# A minibinder against a ketosteroid isomerase-like protein

This site on a ketosteroid isomerase-like protein poses a mixed chemical problem. An exposed strand edge offers backbone hydrogen bonds, the leucine and isoleucine side chains beside it invite nonpolar cover, and acidic groups line the rim. A binder of 64 residues has to address them all from a single pose.

Target sequence: MIGETTARGEPAERGPRGAGAGTLKELCASFVDGYRRRDPALLLGLYLDSARIVPAWNETHPVSPAEDIEDRMRLGLPMQFRVQDIFEDGARAHVRLAWSVEGTTTDGTDLEISGTASLECEKRDRRWYIASEWLRHEAPGLEG

Starting binder sequence: MERIRTSSDIVAEIGDKLIISEGDKEVTLPATREMIRLFKSMLAQKGVMRLRNPAGDTIIVEPN

Here is the predicted structure of the unmutated complex.
């Protein structure tokens, strides 16, 4: 008898998606909570495997969500997000967020910086995921 | 070294450190990828950054 049971080969697609969230509100809450808890695995699980970070300025290549999350965890200062707006249209959504970073750098500089970010979200197989993240404000006509 | 003028009086220089200057005032930040990306994101979206060096000098960066 031949058993092929102990090695669980990953799919050829390399884990197409993490867990996502059951609702869009849960996706947003998990995103905020992931940064509050400094939990990179929770955060990464919200993104489609194909998700991209859209660069802000002068960028030649997007950074992967995994790389971006890890860089943010290694910033050395807490980074917080707050949901400002959610725009849902069927299986797609756009989420606008405010972010802030406060603290003292290793150089002794006190820093307070804030800005916005956007998430493009998609519902796949009844679960919500982040399909792209924008490091600058790109909200669809709602800035005014 | 990259140099960014955020207003006529404020210049940011990116090298071994991120140095932000306003006249005789100077503050220093780490030149890590995330810090630089946050700074550039703030500039691109008209955000705000408040900095104070150990000497007590304050620089406020607000893109127009």
């Amino acid at each position: 008898m031949i058993g092929e049971t102990t090695a669980r080969g990953e799919p050829a697609e390399r884990g197409p998606r993490g867990a996502g969230a059951g609702t869009l509100k849960e996706l947003c809450a998990s995103f905020v909570d992931g940064y509050r808890r400094r939990d990179p695995a929770l955060l990464l699980g919200l993104y489609l495997d194909s998700a991209r970070i859209v660069p802000a300025w002068n960028e030649t290549h997007p950074v992967s969500p995994a790389e971006d999350i890890e860089d943010r965890m290694r910033l050395g200062l807490p980074m917080q997000f707050r949901v400002q707006d959610i725009f849902e249209d069927g299986a797609r959504a756009h989420v606008r967020l405010a972010w802030s970073v406060e603290g003292t750098t290793t150089d002794g500089t006190d820093l307070e910086i804030s800005g916005t970010a956007s998430l493009e979200c998609e519902k796949r197989d009844r679960r919500w995921y982040i399909a792209s993240e924008w490091l600058r404000h790109e909200a669809p006509g709602l800035e005014g | 070294m990259e140099r960014i003028r955020t207003s006529s009086d404020i210049v940011a220089e990116i090298g071994d450190k991120l140095i932000i200057s306003e006249g005789d005032k100077e503050v220093t930040l780490p030149a890590t990828r995330e810090m630089i990306r946050l700074f550039k994101s703030m500039l691109a979206q008209k955000g705000v950054m408040r900095l104070r060096n150990p000497a007590g000098d304050t620089i406020i960066v607000e893109p127009n």

Every structure and outcome here is a model's prediction, untested by experiment.

At the start, binder strand 5 pairs with the target's backbone around D110 and E112, strand 4 lies against target T109, and helix 1 covers target L75, L111 and I113. Each candidate carries changes to the binder and is compared with the working design, the best so far.

## 1. L29P and L43F

L29, in strand 4, rests on target T109, while L43, in helix 1, has no lasting contact with the target. Predicted binding by the variant falls far behind that of the working design, and no reliable pose emerges. Proline lacks a backbone NH and may distort the strand, but the phenylalanine could also be responsible.

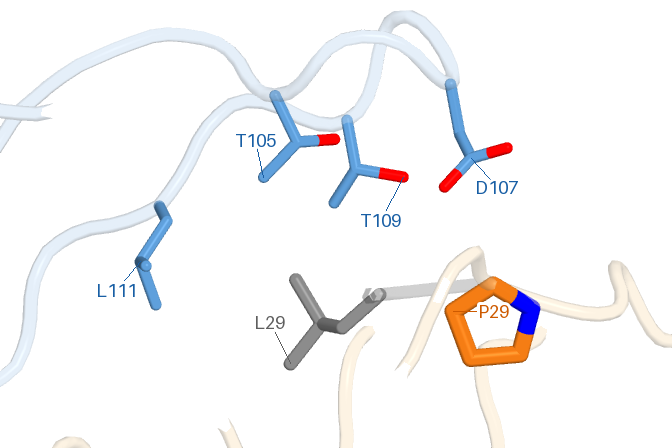
L29P is overlaid on the earlier pose near target T105, T109 and L111, with the old side chain gray, the new one orange and target residues blue. Throughout, dashed lines are the polar contacts of just the one model drawn; the text counts only contacts that most of the models share.

## 2. P30L

P30, in the loop leading into helix 1, lies against target T105. The predicted call on P30L is a sharp reduction in binding. The complex cannot be modelled with confidence. Proline's ring restricts the backbone, so leucine may loosen a turn that positions the helix.

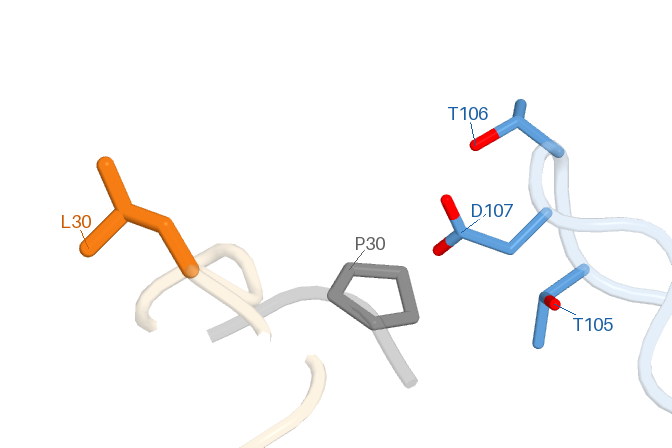
P30L is overlaid on the earlier pose beside target T105, T106 and D107.

## 3. M35L and R50Y

M35, in helix 1, touches target L75 and L111, and R50, in strand 5, forms a backbone hydrogen bond with target E112. For this binder, the pair is predicted to help binding, and the candidate becomes the working design.

L35 keeps the contact with L75, while binder L29 now reaches target T105 and L111. Y50 preserves the backbone bond and adds packing against E112. Elsewhere, binder L38 leaves target W99, and binder Q45 loses its hold on target G115 and the T116 backbone. Tyrosine suits a strand and leucine a helix, so either change may steady the interface; their contributions cannot be separated here.

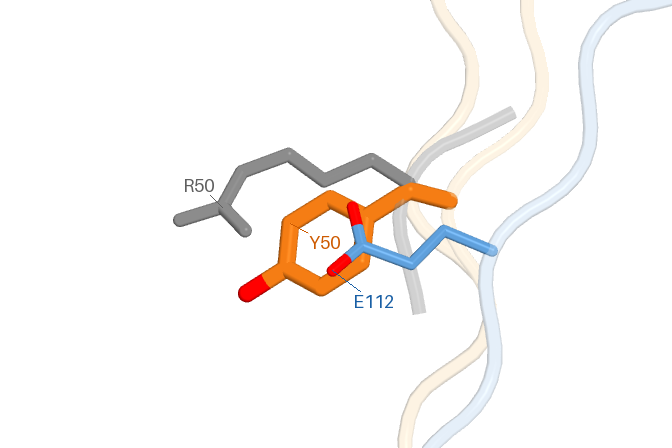
R50Y is shown beside target E112.

## 4. L29Y and Q45M

L29 now nestles among target T105, T109 and L111. Q45, in helix 1, hydrogen-bonds to the backbone of target A56 and H137. Introduced together, the changes are a major setback for predicted binding, leaving no dependable pose. Tyrosine may be too large for the leucine's place, and methionine cannot reproduce the amide's hydrogen bonds. Either could account for the loss.

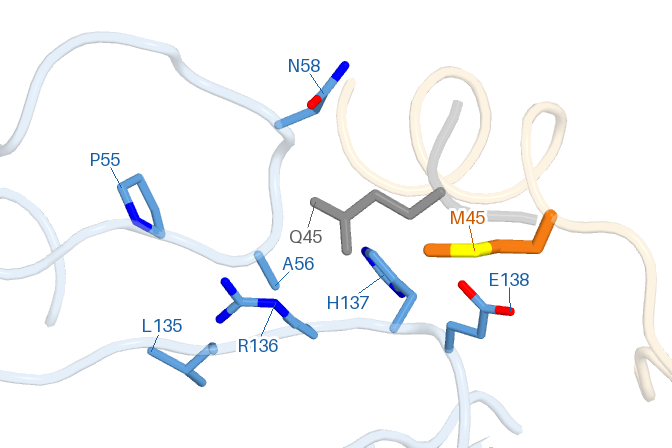
Q45M is overlaid on the earlier pose near target A56, N58 and H137.

## 5. L38F and M49F

L38, in helix 1, contacts target W57, L75 and I113, and M49, in strand 5, covers target L111 and I113. Modelled binding by this variant trails the working design by a wide margin, and its placement is uncertain. Both positions remain nonpolar, which suggests a problem of shape: one or both rigid rings may crowd the patch around I113.

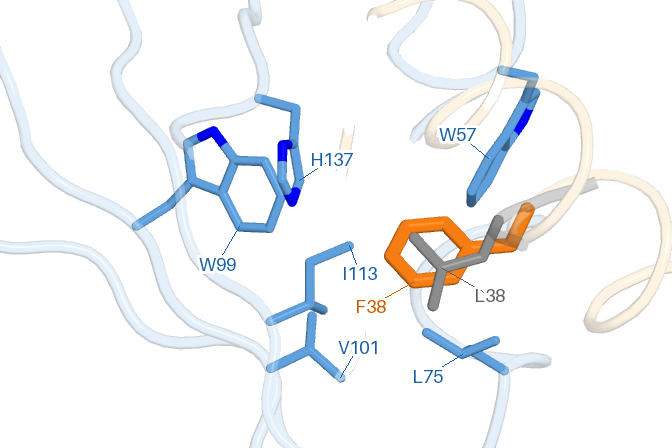
L38F is shown among target W57, L75, W99 and I113.

## 6. Q45N and M49F

Q45 bonds to the backbone of target A56 and H137, while M49 lies over target L111 and I113. The prediction for this pair is greatly reduced binding.

F49 still contacts L111 and I113, and binder S41 gains a bond to the backbone of target W57, but N45 only grazes H137. Asparagine is one methylene shorter than glutamine and probably cannot reach the same partners. A cost from F49 remains possible.

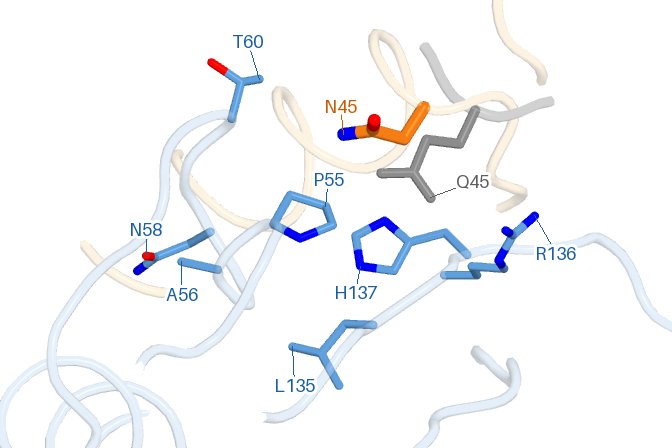
Q45N is shown near target A56, N58 and H137.

## 7. E34D and R52Y

E34, in helix 1, touches target D71, R74 and L75, pairing with the arginine despite the like charge of D71 nearby. R52, in strand 5, holds target D110 through both a backbone hydrogen bond and a salt bridge. For this binder, the two changes are expected to hinder binding severely, and no trustworthy pose results. Aspartate shortens the reach at 34 and tyrosine removes the charge at 52, so both ion pairs may suffer.

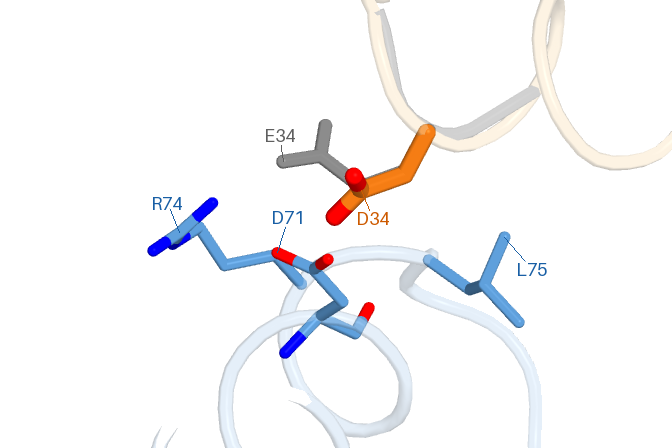
E34D is overlaid on the earlier pose beside target D71, R74 and L75.

## 8. P54E

P54, in the loop after strand 5, rests against target G108. Introduced into this binder, P54E is an improvement for predicted binding and is carried forward.

E54 touches the same glycine. Binder S41 gains a hydrogen bond to the backbone of target W57, while binder E34 loses its salt bridge to target R74. These contacts do not clearly explain the gain; releasing the proline's constraint may let the binder settle differently.

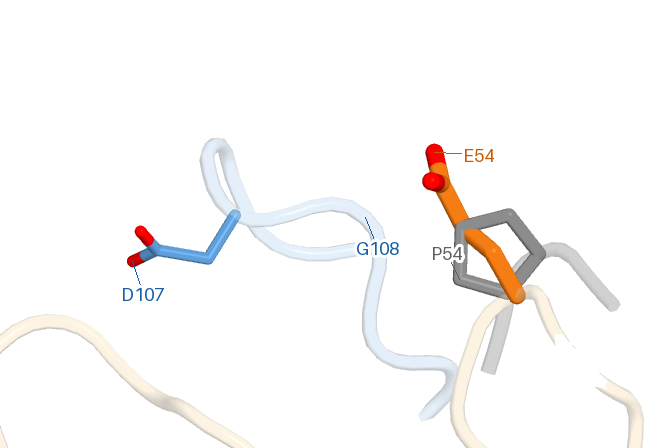
P54E is shown beside target D107 and G108.

## 9. Y50R and E54P

Y50 bonds to the backbone of target E112 and packs against that residue, and E54 touches target G108. With both returned to their starting identities, computed binding falls far below that of the working design.

R50 and P54 keep those local contacts, yet the pose shifts. Binder L29 leaves target L111, and binder E34 moves from target R74 and L75 toward R72 and the like-charged D68. The loss agrees with the preference for glutamate over proline in candidate 8, though the share due to position 50 is unknown. M35L, the only difference left from the start, does not sustain the predicted gain alone.

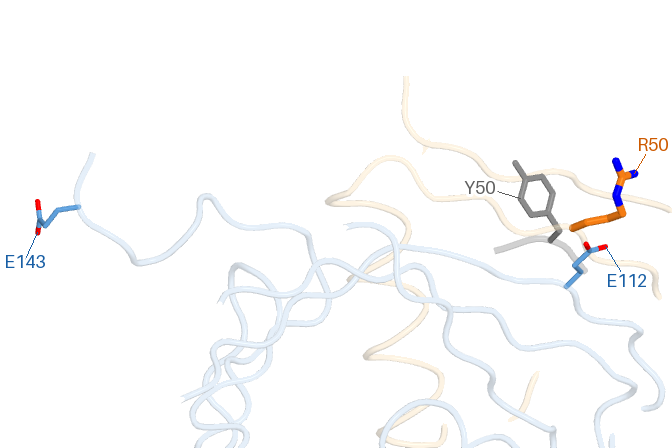
Y50R is shown near target E112 and E143.

## 10. E34D

E34 lies against target D71, R74 and L75, now without a salt bridge. Taken alone, E34D is predicted to reduce binding substantially.

D34 retains only L75, and binder V27 loses contact with target T109. Since the charge is unchanged, the likely causes are shorter reach and aspartate's poorer fit in a helix. This change could have been enough to spoil candidate 7.

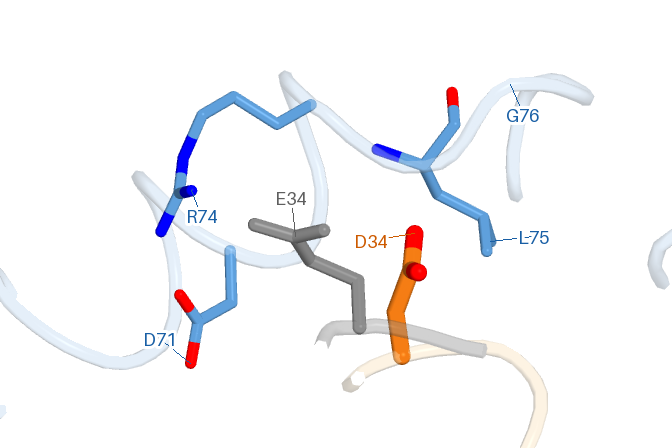
E34D is shown beside target D71, R74 and L75.

## 11. M49N

M49 spreads across target L111 and I113. For this binder, M49N strongly hinders modelled binding, and the binder finds no convincing pose. A short polar amide probably makes poor cover for these hydrocarbon side chains. Together with the phenylalanine candidates, this suggests that the position suits a flexible, nonpolar residue.

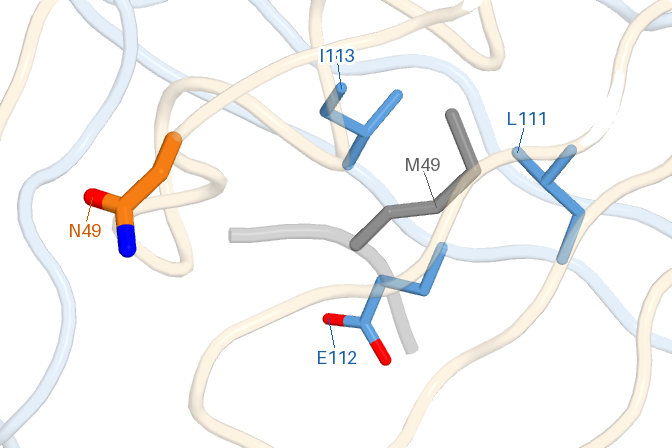
M49N is overlaid on the earlier pose near target L111, E112 and I113.

## 12. L35V and R52Q

L35 contacts target L75, and R52 makes its backbone bond and salt bridge with target D110. Introduced together, these changes are a large setback for expected binding, with no reliable arrangement of the complex. Valine is shorter and less suited to a helix than leucine, and glutamine cannot form an ion pair. Either explanation is plausible.

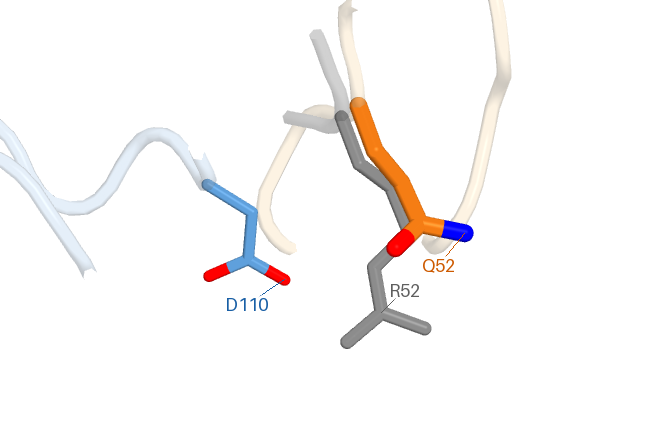
R52Q is shown beside target D110.

## 13. K46S and E54T

K46, in the loop after helix 1, only brushes target E138, A139 and P140, while E54 touches target G108. Predicted binding by the variant lags far behind that of the working design.

S46 has no persistent partner, and T54 stays on G108. Binder L38 and S41 lose their packing and backbone bond, respectively, with target W57. Removing a positive charge near E138 may matter, as may altering the loop at 54. Proline, glutamate and threonine all touch G108, so that contact does not distinguish them.

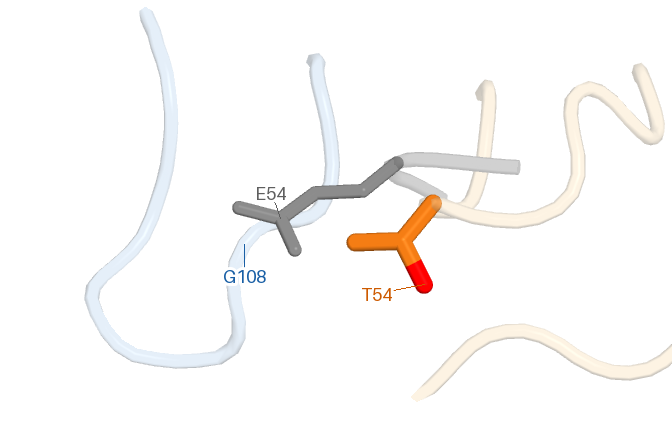
E54T is shown beside target G108.

## 14. R33Q and L51S

R33, in helix 1, forms a salt bridge with target D71, and L51, in strand 5, packs against target T109 and L111. The computed verdict is a steep drop in binding, without a credible pose. Glutamine gives up the charge and serine most of the nonpolar surface, and either loss could unseat the binder.

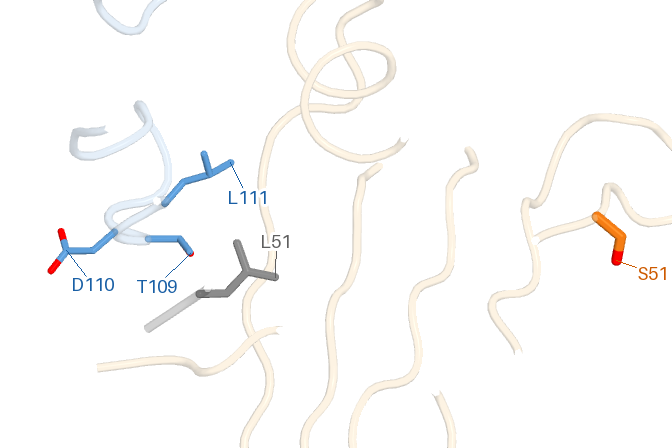
L51S is overlaid on the earlier pose near target T109, D110 and L111.

## 15. T28I

T28, in strand 4, touches target D107 and makes a backbone hydrogen bond with target T109. For this binder, T28I is predicted to hinder binding greatly.

The pose shifts, and I28 makes no sustained contact. Binder K17 loses its salt bridge to D107, and binder L29 leaves target T105. Both threonine and isoleucine are β-branched, so the likely difficulty is a larger, wholly nonpolar group beside an acidic loop.

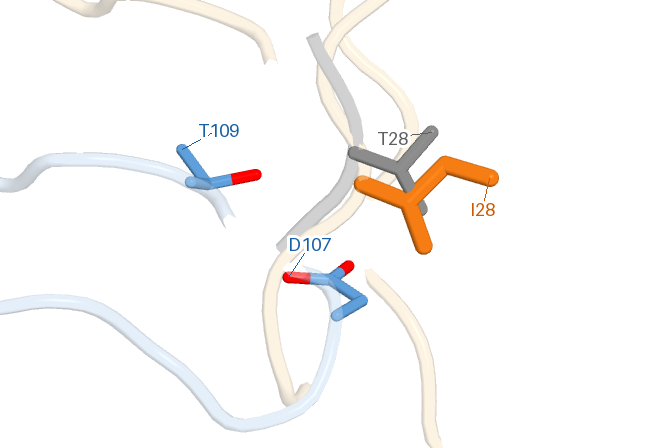
T28I is shown near target D107 and T109.

## 16. L29I

L29 sits against target T105, T109 and L111. Introduced into this binder, L29I is a serious setback for predicted binding, and no well-defined pose remains. The two residues are isomers, so moving the branch toward the backbone probably spoils a close fit. A need for leucine's shape would also agree with the proline and tyrosine candidates, although each carried a second change.

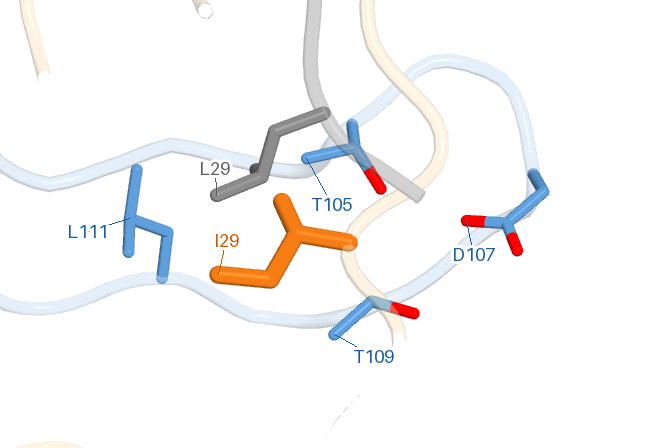
L29I is overlaid on the earlier pose near target T105, T109 and L111.

## What this target wants

The best design is candidate 8, which carries M35L, R50Y and P54E. Its interface is modelled with confidence, and its predicted binding far exceeds that of the starting binder.

Final binder sequence: MERIRTSSDIVAEIGDKLIISEGDKEVTLPATRELIRLFKSMLAQKGVMYLRNEAGDTIIVEPN

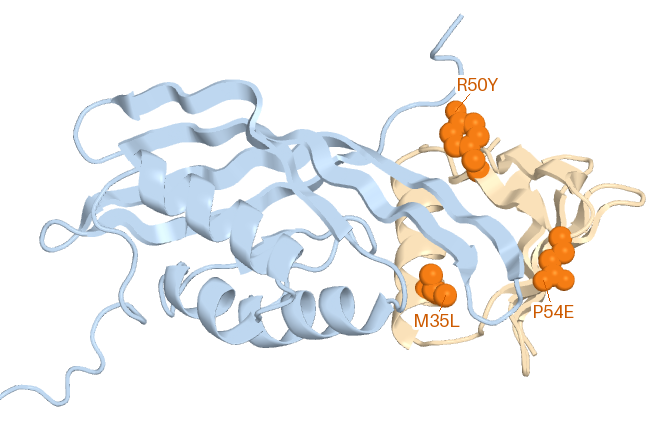
The final complex is shown with the target pale blue, the binder pale orange and the side chains that differ from the start as orange spheres.

The predictions favor a binder that pairs its backbone with the target strand, through T28 to target T109, Y50 to target E112 and R52 to target D110. Beside this seam, binder L29, L35, L38, M42, M49 and L51 cover the nonpolar patch formed by target L75, L111 and I113. Single changes most clearly support leucine at 29 and methionine at 49, along with a small polar threonine at 28, proline at 30 and glutamate at both 34 and 54.

At the rim, the favored design places binder K17 against target D107, R33 and R37 against target D71, and R52 against target D110, while Q45 reaches the backbone of target A56 and H137. These residues, like L35, L38, Y50 and L51, were changed only in pairs or not at all, so their individual importance is less certain.

The predictions argue against shortening side chains that reach across the interface, putting polar groups over the nonpolar patch, and probably adding aromatic bulk within it. Even E34D and L29I, which look conservative, carry large predicted costs, so length and branching deserve as much attention here as charge and polarity.